Researcher: This site mixes charge with grease: acidic side chains lie among aromatic and aliphatic ones, across exposed strands and a helix. A binder has to cover the nonpolar patches without burying a carboxylate that has no partner. The target is an archaeal AbrB/MazE/SpoVT family DNA-binding domain-containing protein, and the binder is a nanobody.

Target sequence: MDVEFLARLQAQNRIQIPVEIRQRFKLKPKEFLEVEVKSLERYDTETFYAKLKPDGRITIPWEIVQVLEIKPGNLLRVRLRAEEE

Starting nanobody: EVQLVESGGGLVQPGGSLRLSCAASDYTIIFVLMGWYRQAPGKGREFVAAITLRRHTVYADSVKGRFTISRDNSKNTVYLQMNSLRAEDTAVYYCAALDYRNPDDRYWGQGTQVTVSS

In silico complex, binder last:
């Protein structure tokens, strides 16, 4: 899996993965995703791993939020990847 | 069973320098984030600096321009070069690392004491 979408940073440093993506790739809670986030206000990009929550959200680590200088409401380009078999 | 081991703390005069190191015991884990926190007596643990795998850095305002964080990915080690030390930098310094399997948790070292005193 390798997909891109736009998302706004929510409270508690979370972003919503679109339901269409979760259904298309059959993503389930507790799966680990490789996440690449780019702030659209800055050219900075960071990569981290996140666990998919039951509500379809993932959490960006606090230090990544600081490095990217992003706040709730900021629009982000998000790329998700999963390891191949 | 990953352990972080800090070293390089000690007693130093104001204006002096120290270099802290923190090595992970398991070379098979790639940490996407490593950093330093500190705790002075009677205060909560506060953020000092962090560095990502891409080597992007962030610093607390109180240490900008004086401290430099770096990492050696081949050794799974993070460093903190501390220059122009002040009495208010006196604290136990803790290494932290974020494991890809537990993105909401950090591994923590045991801490190393830094004392800045005349």
């Amino acid at each position: 899996m390798d997909v891109e979408f736009l998302a706004r940073l929510q409270a508690q440093n979370r972003i919503q993965i679109p339901v269409e993506i979760r259904q298309r790739f059959k993503l389930k809670p507790k799966e680990f995703l490789e996440v690449e986030v780019k702030s659209l206000e800055r050219y900075d990009t960071e990569t981290f791993y996140a666990k998919l929550k039951p509500d379809g959200r993932i959490t960006i680590p606090w230090e990544i939020v600081q490095v990217l200088e992003i706040k709730p409401g900021n629009l982000l380009r998000v790329r998700l990847r999963a390891e191949e078999e | 069973e990953v352990q972080l081991v800090e070293s390089g703390g000690g007693l130093v005069q104001p204006g002096g320098s120290l270099r802290l190191s923190c090595a992970a015991s398991d070379y098979t884990i790639i940490f996407v984030l490593m950093g330093w926190y500190r705790q002075a007596p009677g205060k909560g643990r506060e953020f000092v600096a962090a560095i990502t795998l891409r080597r992007h850095t962030v610093y607390a305002d109180s240490v900008k321009g004086r401290f430099t964080i770096s990492r050696d990915n081949s050794k799974n080690t993070v460093y903190l070069q501390m220059n122009s030390l002040r009495a208010e930098d006196t604290a136990v310094y803790y290494c932290a690392a974020l494991d890809y399997r537990n993105p909401d948790d950090r591994y923590w070292g045991q801490g190393t004491q830094v004392t800045v005193s005349s």

Modeller: The structures here are all computed, so every binding effect is a prediction, not a measurement. Numbering runs sequentially along each chain, with no antibody scheme. Each design is compared with the template, meaning the best design so far.

Researcher: Do the binder replacements T52S in CDR2 and R106L in CDR3 together raise, lower or preserve binding?

Modeller: They lower predicted binding sharply. In the template, T52 hydrogen-bonds to target E46 and touches V67, while R106 forms a salt bridge with target E63. Serine lacks threonine's methyl group and leucine has no charge. The design finds no reliable pose, and either replacement could be responsible.

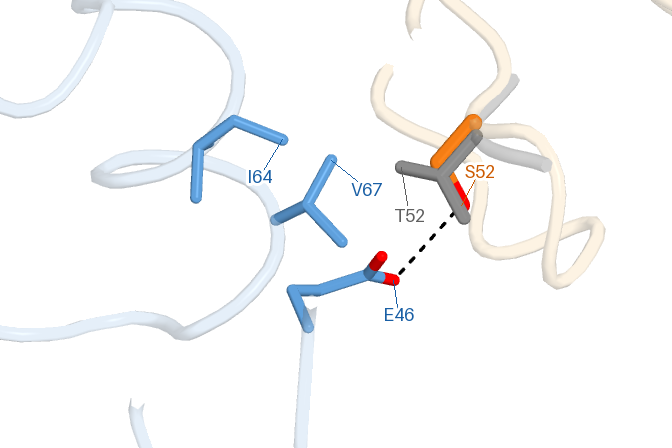
T52S near target E46, I64 and V67, with the old side chain gray, the new one orange and target residues blue. Each close-up shows one of several predicted models, with close polar atoms joined by dashes; the text counts only contacts that most of the models share.

Researcher: Can R54K, in CDR2, out-bind the template?

Modeller: No, it is predicted to tie. Arginine pairs with target E36 and rests against T45 and E46, whereas lysine hydrogen-bonds to T45. Binder L33 also gains contact with target I64. The salt bridge appears dispensable, but the template stays.

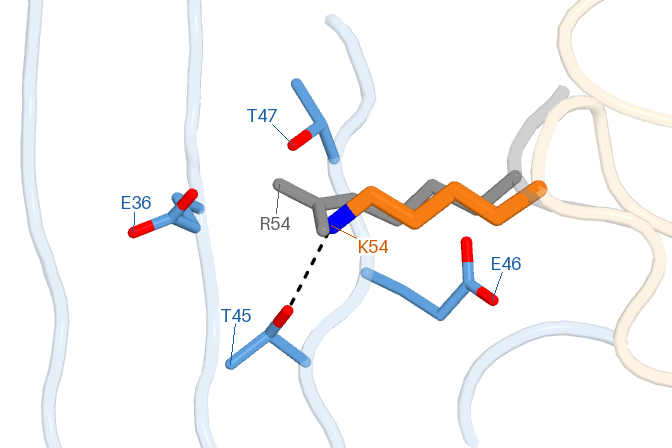
R54K with target E36, T45, E46 and T47.

Researcher: If V58A in CDR2 were the only difference, would binding remain the same?

Modeller: No, predicted binding increases greatly. Alanine touches target Q66 and V67 just as valine does. Nearby, binder R54 gains a hydrogen bond to the target's T45 backbone, and binder H56 reaches D44. The smaller side chain may let CDR2 settle closer. This design becomes the template.

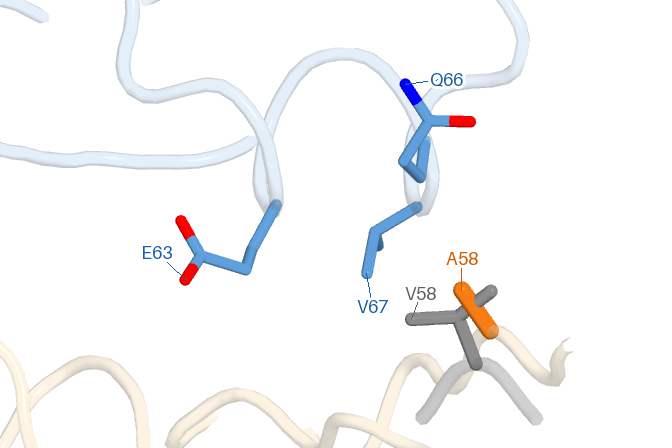
V58A beside target E63, Q66 and V67.

Researcher: Is R101Y, in CDR3, likely to be harmful?

Modeller: No, it is predicted to be beneficial. Arginine only grazes target F32, while tyrosine lies against target Y49, plausibly a better match of ring to ring. Binder V32 now meets F48, binder Y100 bonds to E34, and R54 trades its T45 backbone bond for one to T47, though H56 loses D44. Y101 is carried forward.

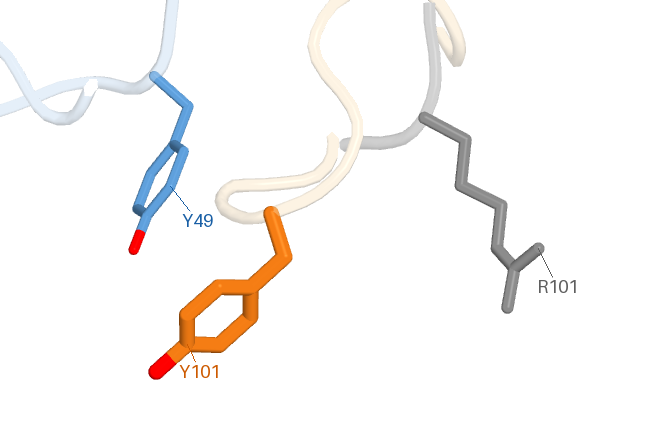
R101Y near target Y49, with the old binder laid onto the new pose.

Researcher: Does the Y100K design, also changed in CDR3, outperform the template?

Modeller: No, it underperforms in the prediction. Tyrosine hydrogen-bonds to target E34 and spreads over T47, F48 and Y49. Lysine keeps only Y49, and binder V32 and L33 lose nonpolar contacts too. A flexible cation seems a poor substitute for a broad ring with a hydroxyl.

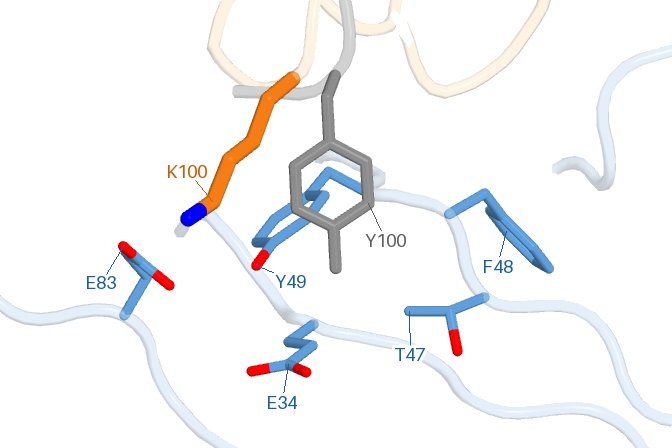
Y100K among target E34, T47, F48, Y49 and E83.

Researcher: What do L33M in CDR1 and P103T in CDR3 do to binding together?

Modeller: They raise it, as modelled. Methionine keeps leucine's contact with target E63 but drops I64. Proline sits against target F32, Y49 and A50; threonine meets F48 and P61 and hydrogen-bonds to the Y49 backbone, including through its own main chain. Binder Y100 also pairs with that backbone, while R54 loses E36. Threonine has the backbone NH that proline lacks, which may help CDR3 join the strand, but the gain belongs to the pair. Both enter the template.

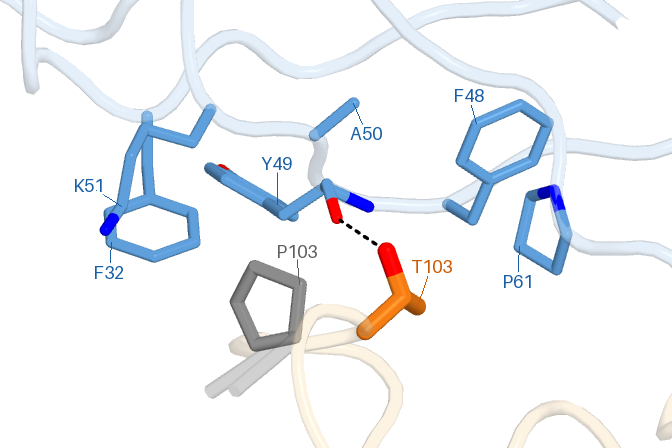
P103T with target F32, F48, Y49, A50, K51 and P61.

Researcher: Can A50W, in CDR2, out-bind this template?

Modeller: No, it is predicted to fall far short. Alanine sits against E63 on the target's helix, and with tryptophan no convincing complex forms. There is probably no room for an indole ring.

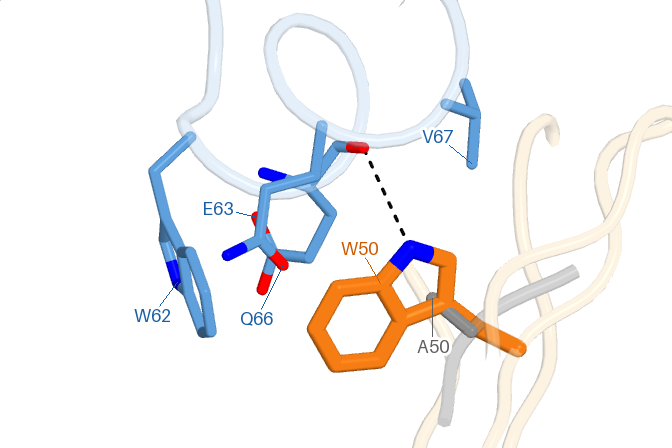
A50W near target W62, E63, Q66 and V67.

Researcher: With only H56N changed, in CDR2, would binding remain the same?

Modeller: Yes, it is expected to stay about level. Asparagine preserves histidine's hydrogen bond to target E46 and its contact with V67, while giving up D44. The ring seems optional when another donor takes its place. The template keeps H56.

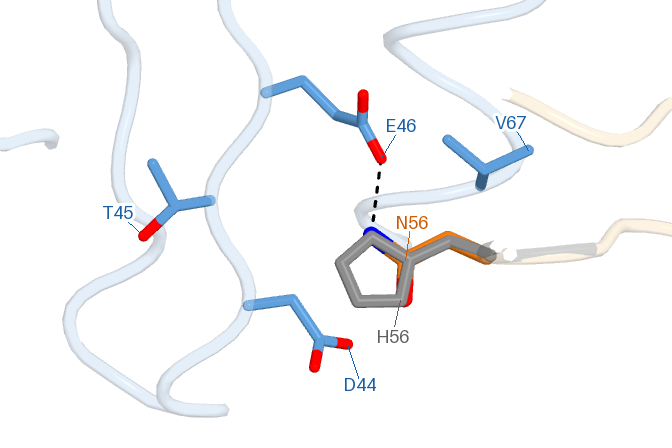
H56N with target D44, T45, E46 and V67.

Researcher: Are R54H in CDR2 and D104W in CDR3 likely to be harmful together?

Modeller: Yes, the prediction is that they are. Histidine loses arginine's hydrogen bonds to target T45 and T47 and hardly reaches the surface. Tryptophan covers target F32, A50 and K51 but gives up aspartate's salt bridge with K51. Binder V32 and T103 also lose F48. The cost cannot be assigned to either replacement alone.

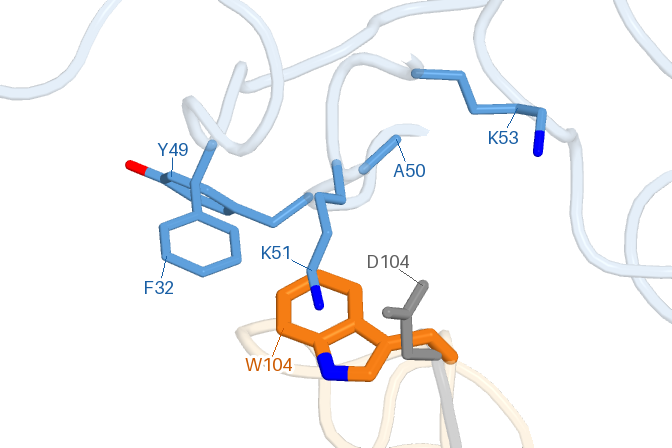
D104W with target F32, Y49, A50, K51 and K53.

Researcher: Does Y101E outperform the template?

Modeller: No, its computed binding is weaker. Tyrosine lies against target Y49, but glutamate only skims Y49 and F32. Since arginine also does less well here, this spot seems to prefer an aromatic ring to either charge.

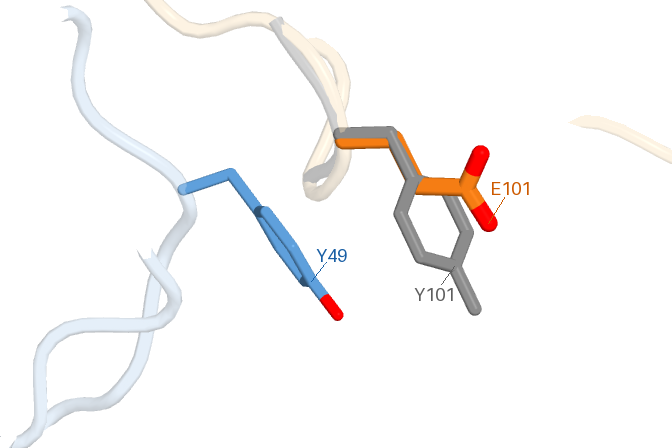
Y101E beside target Y49.

Researcher: Does R54Q raise, lower or preserve binding?

Modeller: It preserves predicted binding. Glutamine touches target E46 and makes none of arginine's hydrogen bonds to T45 and T47. As with lysine, losing arginine's particular contacts seems to cost little. The template is unchanged.

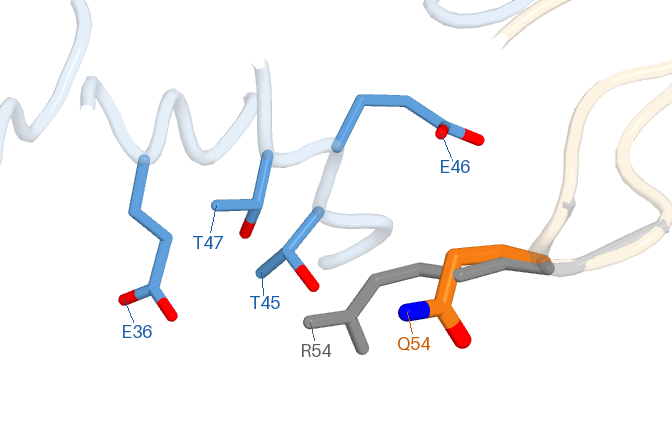
R54Q with target E36, T45, E46 and T47.

Researcher: Can a design with V32M in CDR1 and A50V in CDR2 out-bind the template?

Modeller: No, it falls well short in the models. Methionine loses valine's contact with target F48 and finds no stable replacement. V50 still touches target E63, but binder L98 comes away from P61 and Y100 from F48. Crowding at position 50 would fit the tryptophan result, though V32M may contribute as well.

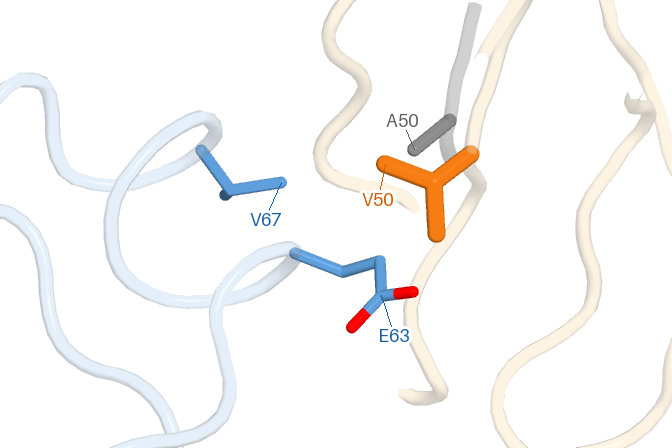
A50V beside target E63 and V67.

Researcher: If T52Y were the only difference, would binding remain the same?

Modeller: No, predicted binding drops steeply. Threonine offers a hydroxyl to target E46 and nonpolar surface to V67 in one compact side chain. Tyrosine carries its hydroxyl much farther out on a bulky ring, which probably cannot fit, and the models give no dependable pose.

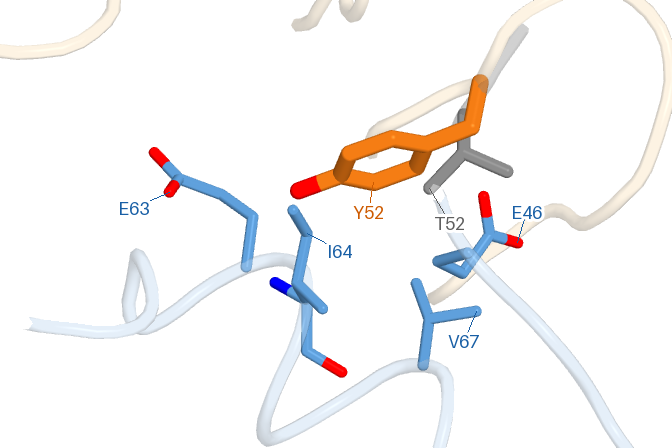
T52Y near target E46, E63, I64 and V67.

Researcher: Is T103Y likely to be harmful?

Modeller: Yes, it is predicted to be very harmful. Tyrosine touches target Y49, A50 and P61 and bonds to the T59 backbone, but threonine's hydrogen bonds to the Y49 backbone and its contact with F48 disappear. Binder V32 loses F48, and N102 loses F32. The ring may push CDR3 out of alignment with the strand.

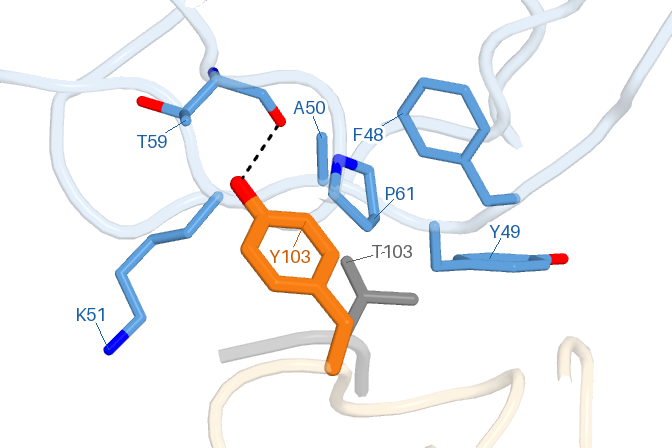
T103Y with target F48, Y49, A50, K51, T59 and P61.

Researcher: Do M33L and D104E together outperform the template?

Modeller: No, the two designs are expected to perform alike. Leucine touches target E63 as methionine does. The longer glutamate still contacts target K51, adds F32, and moves the salt bridge from K51 to K53. Either lysine may serve as a partner for the acid. The template keeps M33 and D104.

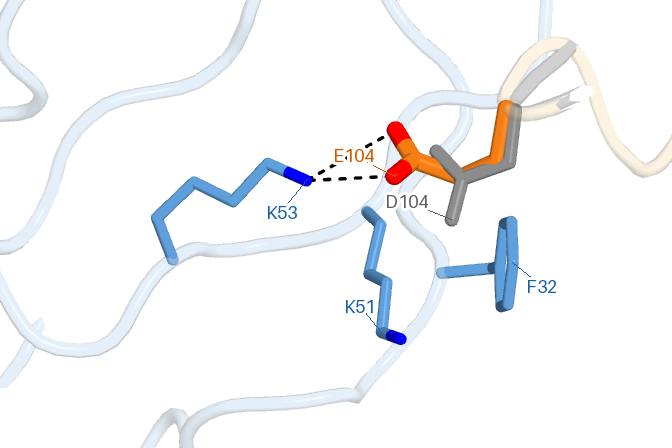
D104E with target F32, K51 and K53.

Researcher: Do R54G and H56R together raise, lower or preserve binding?

Modeller: They preserve it, by prediction. Glycine gives up all of R54's steady contacts. Meanwhile R56 keeps histidine's contact with target V67, forms salt bridges with D44 and E46, and takes over the bond to the T45 backbone. One replacement may offset the other, and neither is carried forward.

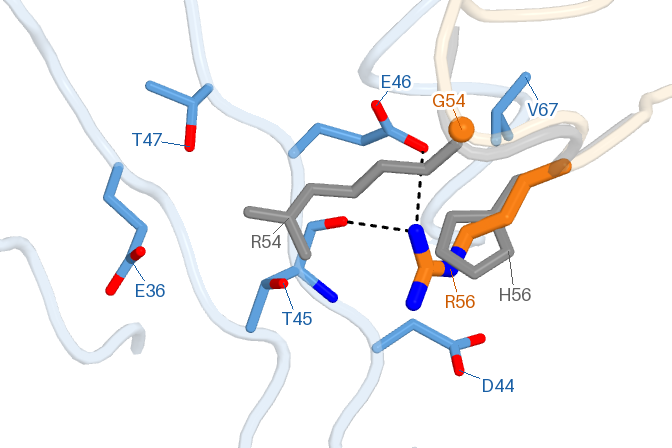
H56R and R54G with target E36, D44, T45, E46, T47 and V67.

Researcher: Can T57S, in CDR2, out-bind the template?

Modeller: No, the models show a tie. Threonine and serine both merely brush target V67, so the methyl group probably contributes little at this margin. T57 stays.

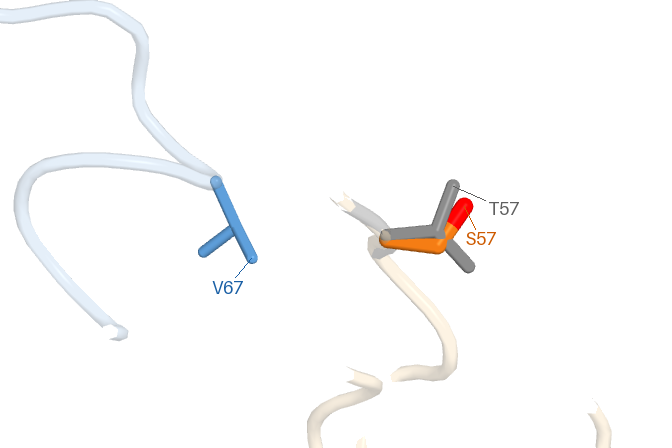
T57S beside target V67.

Researcher: If T52K and the CDR3 replacement N102Y were the only differences, would binding remain the same?

Modeller: No, it is predicted to decrease greatly. The template has T52 against target E46 and V67 and N102 against target F32; this design has no trustworthy pose. Lysine might seem suited to E46, but its length may not fit, in line with T52Y. N102Y could also be at fault.

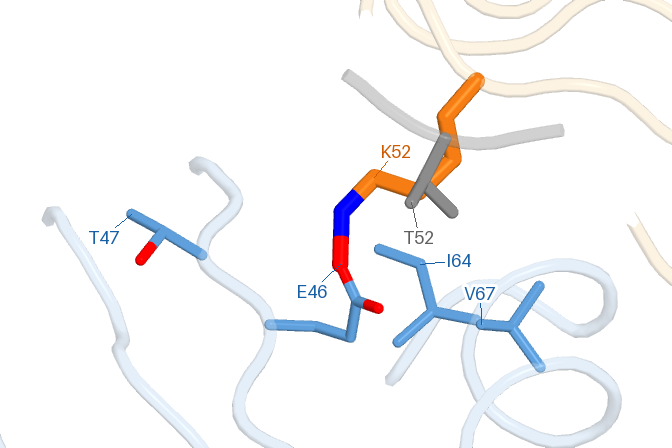
T52K near target E46, T47, I64 and V67.

Researcher: Are A58F and N102D likely to be harmful together?

Modeller: Yes, severely so in the prediction. Phenylalanine keeps alanine's contact with target Q66 but loses V67. Aspartate touches target F32 as asparagine does, yet binder T103 loses its main-chain bond to Y49. Bulk at position 58 is a plausible cause, given that alanine beats valine, but the new charge may also matter.

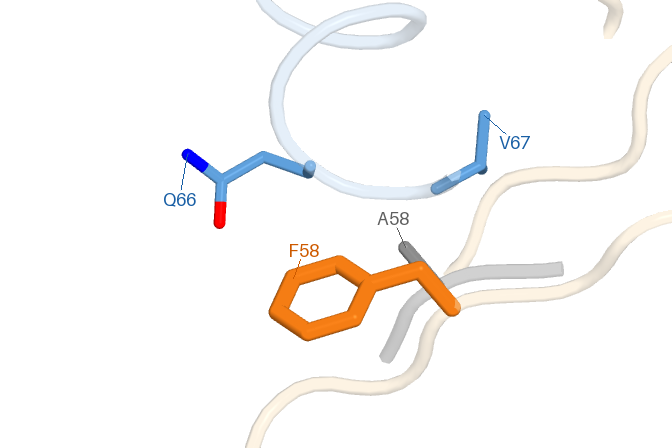
A58F beside target Q66 and V67.

Researcher: Which design is best overall?

Modeller: The template carrying V58A, R101Y, L33M and P103T. It has a confidently modelled interface and is predicted to bind far better than the starting nanobody.

Final sequence: EVQLVESGGGLVQPGGSLRLSCAASDYTIIFVMMGWYRQAPGKGREFVAAITLRRHTAYADSVKGRFTISRDNSKNTVYLQMNSLRAEDTAVYYCAALDYYNTDDRYWGQGTQVTVSS

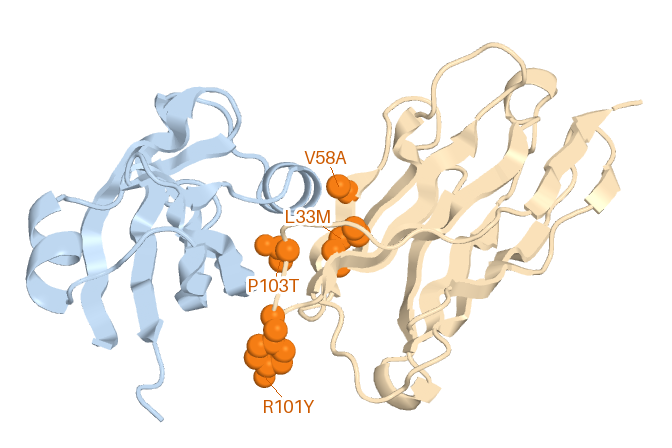
The whole final complex, with the target pale blue, the binder pale orange and side chains that differ from the start as orange spheres.

Researcher: What does this target want from a binder?

Modeller: Along the target's F48 and Y49 strand, the predictions favor tyrosines at binder positions 100 and 101 and a compact threonine at 103, with main-chain hydrogen bonds to Y49. Near the helix they favor alanines at 50 and 58, and threonine at 52 bridging target E46 and V67.

The best design also has binder V32 against target F48, framework F47 against W62, and Y37 and R106 giving polar partners to E63, although no design isolates their contributions. A hydrogen-bond donor at 56 suits target E46, and an acid at 104 suits K51 or K53. Positions 54 and 57 appear more forgiving.

The predictions argue against bulky side chains at 50, 52 and 103, probably at 58 too, and against trading either tyrosine for a charged residue. On this surface they favor close fit and backbone pairing over added size or charge.